Fitting a nanobody to a 2'-5' RNA ligase family protein

The chemical problem at this site was a mixed surface: aliphatic side chains on the target's helices lay among acids, arginines and exposed backbone, so a binder had to cover greasy patches without stranding the polar groups beside them. The target was a 2'-5' RNA ligase family protein from Microbacteriaceae, and the binder was a nanobody. Nothing was measured in a lab, and every structure and outcome here was computed.

Target sequence: MDDARLRPRFVIVGLFQACDPGASFSRGSWPAHVTLAGNFVVDAPPRDLAEAVGSLGLSRTAIPIRFGERAAFGPGRDISVRLVTSSVVTALHDRLADVLETQPGFAADEPAYWRSGYRAHLTLTPAVSVARDETRTLRYVVLSELSREEARVVAAWDLGEAGG

Starting nanobody: QVQLVESGGGVVQAGGSLRLSCAASGSTSNILIMAWYRQAPGNVRRLVAAIFIVLGKTNYEDSVRGRFTISRDNAENTVSLQMNSLKPEDTAIYYCNVIIRLEKNYFSKRSWGQGTQVTVSS

This is the structural model for those sequences.
Amino acid sequence: MDDARLRPRFVIVGLFQACDPGASFSRGSWPAHVTLAGNFVVDAPPRDLAEAVGSLGLSRTAIPIRFGERAAFGPGRDISVRLVTSSVVTALHDRLADVLETQPGFAADEPAYWRSGYRAHLTLTPAVSVARDETRTLRYVVLSELSREEARVVAAWDLGEAGG
Amino acid sequence: QVQLVESGGGVVQAGGSLRLSCAASGSTSNILIMAWYRQAPGNVRRLVAAIFIVLGKTNYEDSVRGRFTISRDNAENTVSLQMNSLKPEDTAIYYCNVIIRLEKNYFSKRSWGQGTQVTVSS
Repeated sequence: MDDARLRPRFVIVGLFQACDPGASFSRGSWPAHVTLAGNFVVDAPPRDLAEAVGSLGLSRTAIPIRFGERAAFGPGRDISVRLVTSSVVTALHDRLADVLETQPGFAADEPAYWRSGYRAHLTLTPAVSVARDETRTLRYVVLSELSREEARVVAAWDLGEAGG
Repeated sequence: QVQLVESGGGVVQAGGSLRLSCAASGSTSNILIMAWYRQAPGNVRRLVAAIFIVLGKTNYEDSVRGRFTISRDNAENTVSLQMNSLKPEDTAIYYCNVIIRLEKNYFSKRSWGQGTQVTVSS
């Protein structure tokens, strides 16, 4: 038995459009998003994790972002991305990490990209493309539980109105 | 902007109890999380217990669950760690930690106490 494969796995992303709790997506058909907390495991029920994340007070200000250079991510450098440089996105990642690191059994799948190694980006796919210098506004934070082929939305938070 | 004053450390025999306290002062209305961490010699600093202020939820490291209780005194902005059934393995420097939401956007600041020694003798 492979107990590591049985642990609940999650990701937290920023979205530009609303997404209902309970919705599921194939890993290849996600809406455009910026990962805010990369894949991680915790030994907590999804509802308990959603309550902890929700306690952070995420409904403050939607986050304008500007897309930058392309880069290649992943072990084979086969994941094409657009980089995002934003102190607000990085601050949100850190706030999420503060809560996640206090959850039972927490471990990030890729510790090198956690905290100081975090590099905000949007993954490019045939269905999802943005140009350099294009701007969009992150309006939602979404917690998803991951399986091999799918992501199921556990909770979503509306970030509120764009700020100054 | 938040100052932390820790108290309650010391030397105790195995099986005994200690209560640590951490009083937060200054700009305390925006505290999100109060926590205790500990660091044994030669080890990294590790979470012991945390309390989420708005939710009131508490989390514990597995090795202390059932023996340690984190609690908050709302009137004095104090977080405490009641440590019962102490073991020599609990010997460490214990640090108070708070996460504070800053005024703008999603920025937060982590603040640490200076640490208090807990020594559990056999």

Numbering runs sequentially along each chain and follows no antibody scheme. Each variant was compared with the parent sequence, meaning the best design up to that point.

The first swap was Glu103Gln in CDR3, where the glutamate had only grazed the target's Arg60. Evaluated for its effect on binding, it was predicted to be unfavorable. The variant could not be placed on the target with confidence. Losing a negative charge near an arginine may have mattered, but so faint a contact explained little.

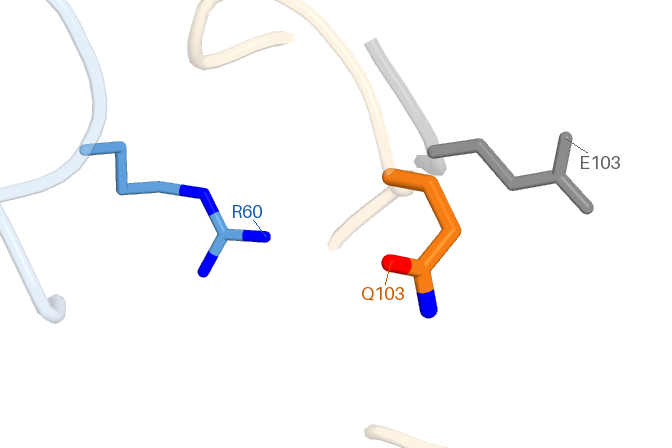
Glu103Gln near the target's Arg60, with the old side chain in gray, the new one in orange and the target in blue. Only one of the repeated predictions is pictured each time, with dashes for its possible hydrogen bonds; a bond that most other predictions lack is treated as absent in the text.

Tyr106Arg replaced a CDR3 tyrosine that lay against the target's Leu58, Arg60, Thr61, Ile63, Val88, Leu92 and Leu159. It hydrogen-bonded to the backbone of Leu58 and Thr61, while its own backbone bonded to the target's Arg95. The swap left a weaker predicted binder. No reliable pose emerged, and a flexible cation probably made a poor substitute for a ring in this largely aliphatic pocket.

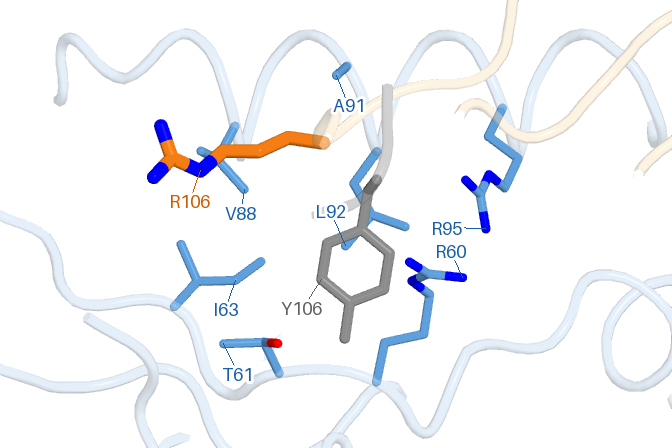
Tyr106Arg, overlaid on the parent's pose, with target residues including Thr61, Ile63, Val88 and Leu92.

Ile33Val trimmed one carbon from a CDR1 residue that rested on the target's Asp98 and Val99. After this swap, the nanobody was expected to bind far more loosely. Its position on the target became uncertain, which suggested that the full reach of isoleucine was needed to meet the helix.

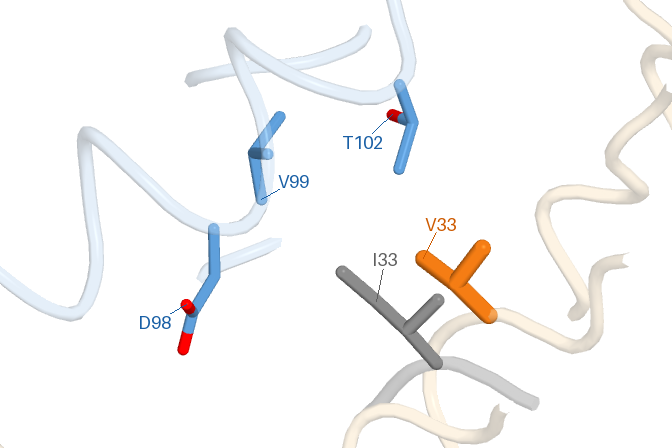
Ile33Val beside the target's Asp98, Val99 and Thr102.

Ile99Met changed a CDR3 residue that also leaned on the target's Asp98. In this mutant, predicted binding was greatly diminished. There was no trustworthy complex to inspect, but a longer, unbranched side chain may have fitted badly or supported the base of the loop less well.

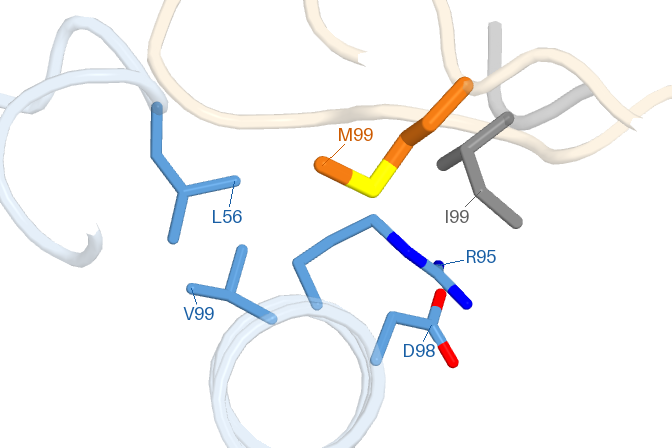
Ile99Met with the target's Leu56, Arg95, Asp98 and Val99.

Asn105Pro altered a CDR3 residue that touched the target's Val88. With proline present, the nanobody's hold was predicted to tighten greatly, and this variant became the parent sequence. The proline sat against the target's Thr61. The binder's Tyr106 gained contact with the target's Ser59 while losing its hydrogen bond to Leu58, and the binder's Arg101 no longer lay close to the like-charged target Arg60. Proline restricts the backbone, so it may have fixed the loop in a suitable shape.

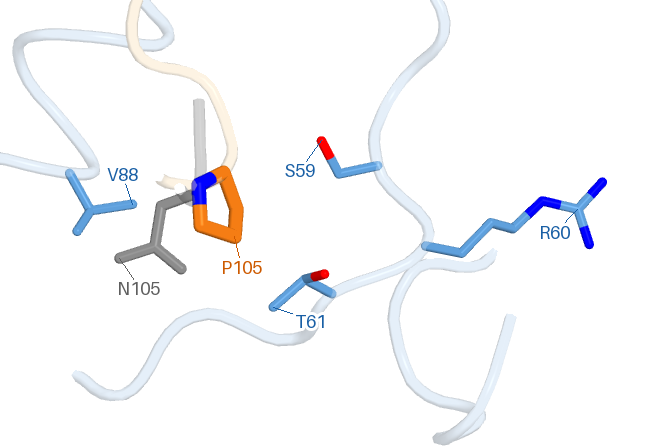
Asn105Pro with the target's Ser59, Arg60, Thr61 and Val88.

Tyr106Leu replaced the tyrosine as it now sat, among the target's Leu58, Ser59, Thr61, Ile63, Val88 and Leu92 and hydrogen-bonded to the Thr61 backbone. When modeled, the swap appeared to impair binding severely. No dependable pose was found. Hydrophobicity alone seemed insufficient here, since leucine has neither the flat ring nor a hydroxyl to reach the target's backbone.

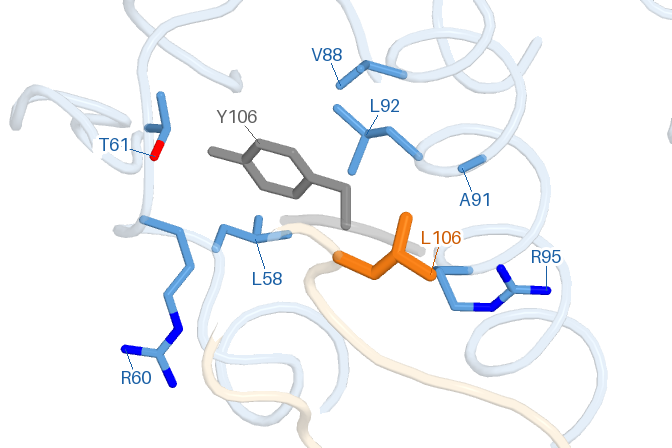
Tyr106Leu with target residues including Leu58, Thr61, Val88 and Leu92.

Arg101His exchanged a CDR3 arginine that just brushed the target's Arg95. The computed verdict on binding was unfavorable. Histidine settled against Arg95, and the binder's Tyr106 regained its bond to the target's Leu58 backbone while trading contact with Ser59 for Arg60. Removing a positive charge near an arginine might have been expected to help, and these contacts did not explain the loss.

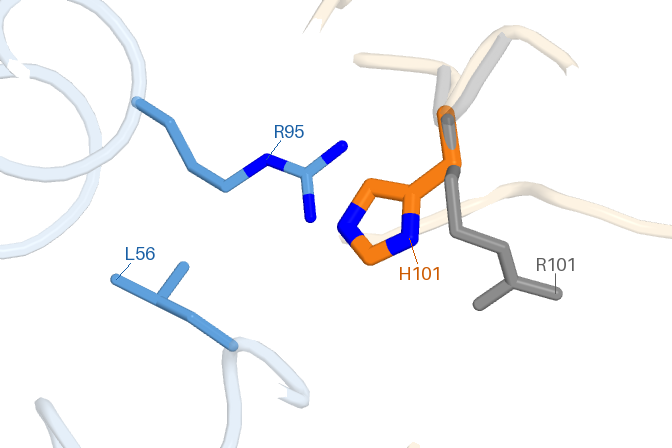
Arg101His near the target's Leu56 and Arg95.

Phe52Glu put an acid in CDR2 where a ring had covered the target's Val99 and Thr102. It left the nanobody a much weaker binder in the prediction. The complex was too uncertain to read, but burying a carboxylate against a mostly nonpolar patch would likely cost hydration without supplying a partner charge.

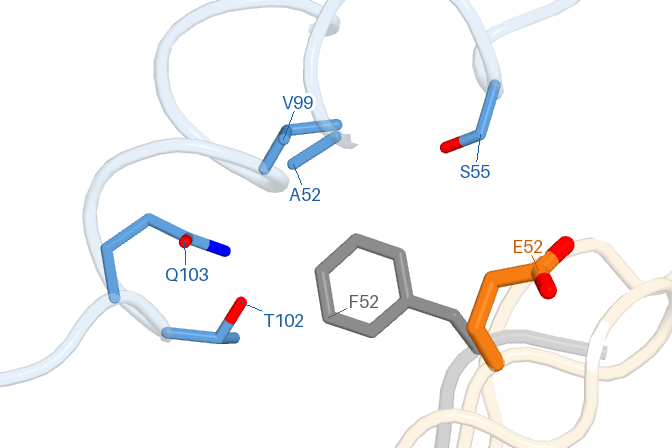
Phe52Glu, overlaid on the parent's pose, with target residues including Ala52, Val99 and Thr102.

Asn59Ser shortened a CDR2 residue that hydrogen-bonded to the backbone of the target's Thr102. After the swap, the nanobody was expected to bind about as before, and the parent sequence kept its asparagine. Serine made the same bond, so either small polar side chain seemed able to do the job.

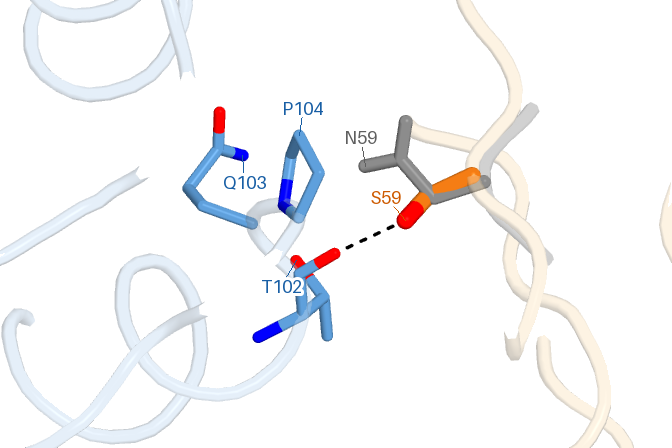
Asn59Ser beside the target's Thr102, Gln103 and Pro104.

Ile53Val and Ile99Val came together. The binder's Ile53, in CDR2, had no consistent contact with the target, while its Ile99 lay on the target's Asp98. In the double mutant, predicted binding was enhanced, and both swaps entered the parent sequence. Position 53 still made no lasting contact, the new valine at 99 stayed on Asp98, and the binder's Arg110 now pressed against that aspartate too. Neither swap could be credited alone, although the contrast with methionine suggested that position 99 suited a compact, beta-branched residue.

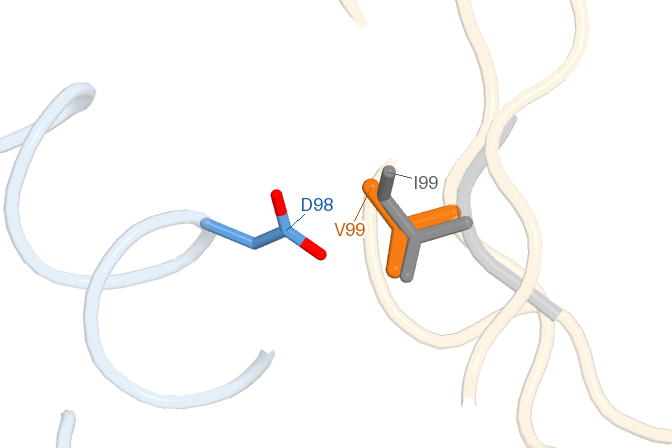
Ile99Val against the target's Asp98.

Phe52Leu exchanged the CDR2 ring over the target's Val99 and Thr102 for an aliphatic side chain. With leucine in place, the modeled grip tightened greatly, and the swap was carried forward. Leucine met the target's Ala52 instead, while in CDR1 Leu32 gained contact with the target's Arg95 and Ile33 with its Thr102. A smaller residue that stayed nonpolar, as glutamate had not, probably let the neighboring loop seat more closely.

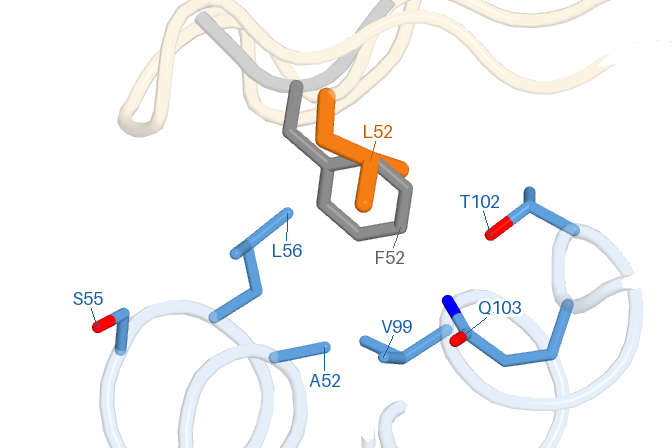
Phe52Leu with target residues including Ala52, Leu56, Val99 and Thr102.

Ile33Ser was paired with Asn59Leu. The isoleucine had been touching the target's Asp98, Val99 and Thr102, and the asparagine had bonded to the Thr102 backbone. Modeled together, the swaps appeared to impair binding badly. No convincing pose remained. Serine gave up nonpolar bulk and leucine's side chain could not hydrogen-bond, so either could have been responsible, though Ile33Val had already shown position 33 to be sensitive.

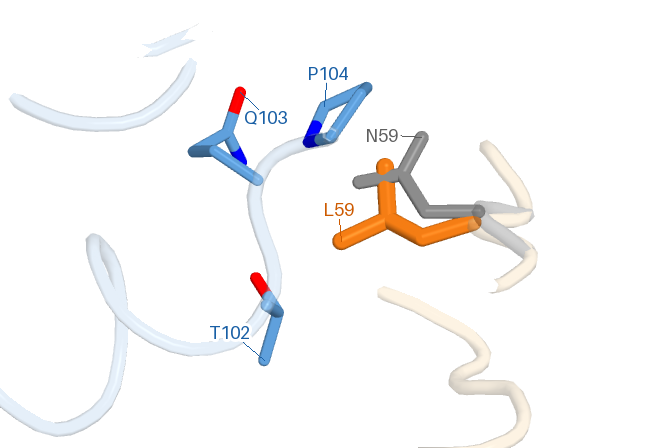
Asn59Leu, overlaid on the parent's pose, with the target's Thr102, Gln103 and Pro104.

Leu55Asp changed a CDR2 leucine that lay across the target's Glu51 and Ser55. Its predicted effect on binding was strongly unfavorable. Aspartate kept no stable contact with the target, and the binder's Arg110 lost its packing against the target's Asp98. Repulsion from Glu51, along with the loss of nonpolar surface, was a plausible cause.

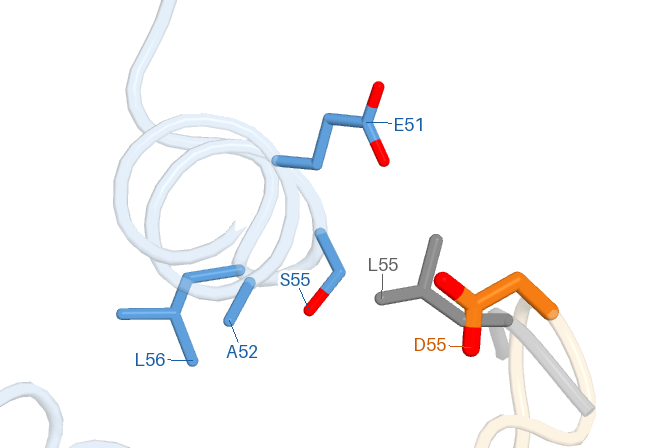
Leu55Asp with the target's Glu51, Ala52, Ser55 and Leu56.

Tyr106His and Ser108Phe were made together in CDR3. The tyrosine had filled its pocket and bonded to the backbone of the target's Ser59 and Thr61, while the serine hydrogen-bonded to the target's Arg95. The pair left a far weaker predicted binder. Histidine kept the Thr61 bond but packed against only Ile63 and Val88. Phenylalanine lay on the target's Ala91, Asp94 and Arg95 without replacing the serine's bond, and Arg95 also lost its contact with the binder's Leu32 and its bond to the binder's Phe107 backbone. An underfilled pocket and a poorly satisfied arginine may both have contributed.

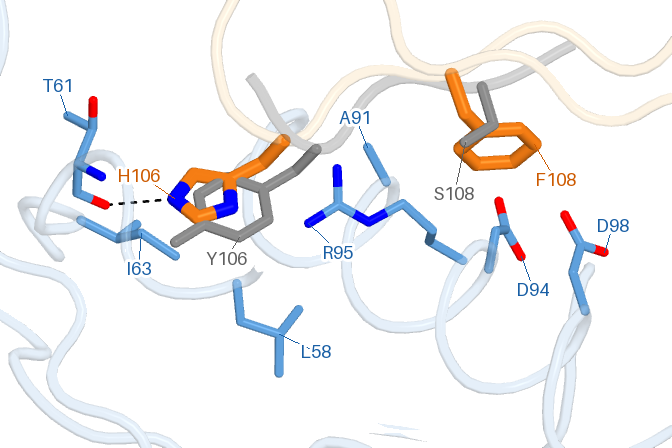
Tyr106His and Ser108Phe with target residues including Thr61, Ile63, Ala91, Asp94 and Arg95.

Tyr106Glu placed an acid where the tyrosine had spanned the target's Ser59 and Thr61 backbone and the aliphatic pocket alongside. After this swap, the nanobody was expected to bind more loosely. Glutamate touched only the target's Val88. The binder's Pro105 came off the target's Thr61, and its Leu32 and Phe107 lost their links to Arg95. A new salt bridge from the binder's Arg110 to the target's Glu101 apparently did not make up for the vacated pocket.

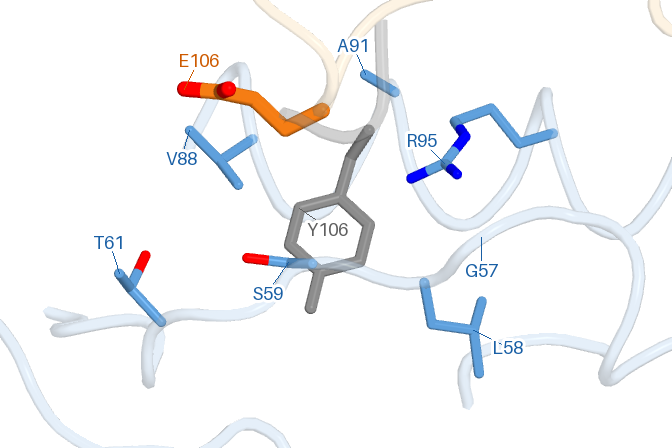
Tyr106Glu with target residues including Ser59, Thr61, Val88 and Arg95.

The best design overall carried Phe52Leu, Ile53Val, Ile99Val and Asn105Pro. Its interface was confidently modeled, and it was predicted to bind far better than the starting nanobody.

Final sequence: QVQLVESGGGVVQAGGSLRLSCAASGSTSNILIMAWYRQAPGNVRRLVAAILVVLGKTNYEDSVRGRFTISRDNAENTVSLQMNSLKPEDTAIYYCNVVIRLEKPYFSKRSWGQGTQVTVSS

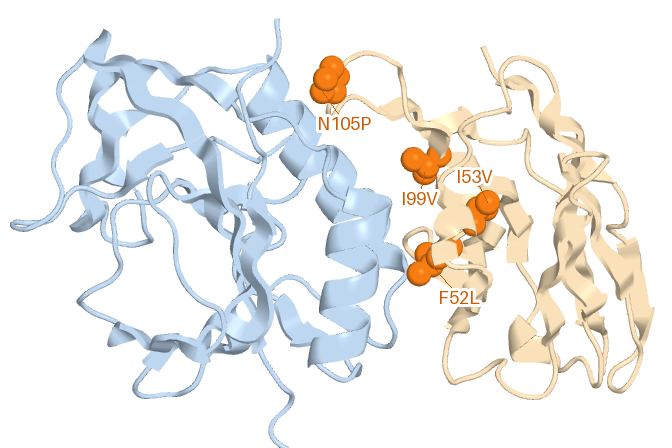
The whole final complex, with the target in pale blue, the binder in pale orange and the side chains that differ from the start as orange spheres.

Taken together, the predictions favored a tyrosine at binder position 106, with its ring among the target's Leu58, Ile63, Val88 and Leu92 and its hydroxyl at the Ser59 and Thr61 backbone, preceded by proline at 105. The best design also held the target's Arg95 through Ser108 and the Phe107 backbone, and the target's Asp98 through a salt bridge from Arg110, though those binder residues were never varied alone. Elsewhere on the binder, the predictions favored carefully sized aliphatic residues: isoleucine at 33, leucine at 52 and 55, and a beta-branched residue at 99. Either asparagine or serine served at 59.

The predictions argued against acids at binder positions 52 and 55, a shorter side chain at 33, methionine at 99 and every replacement tried for Tyr106. They also preferred keeping the binder's Arg101 and Glu103, for reasons the contacts left unclear.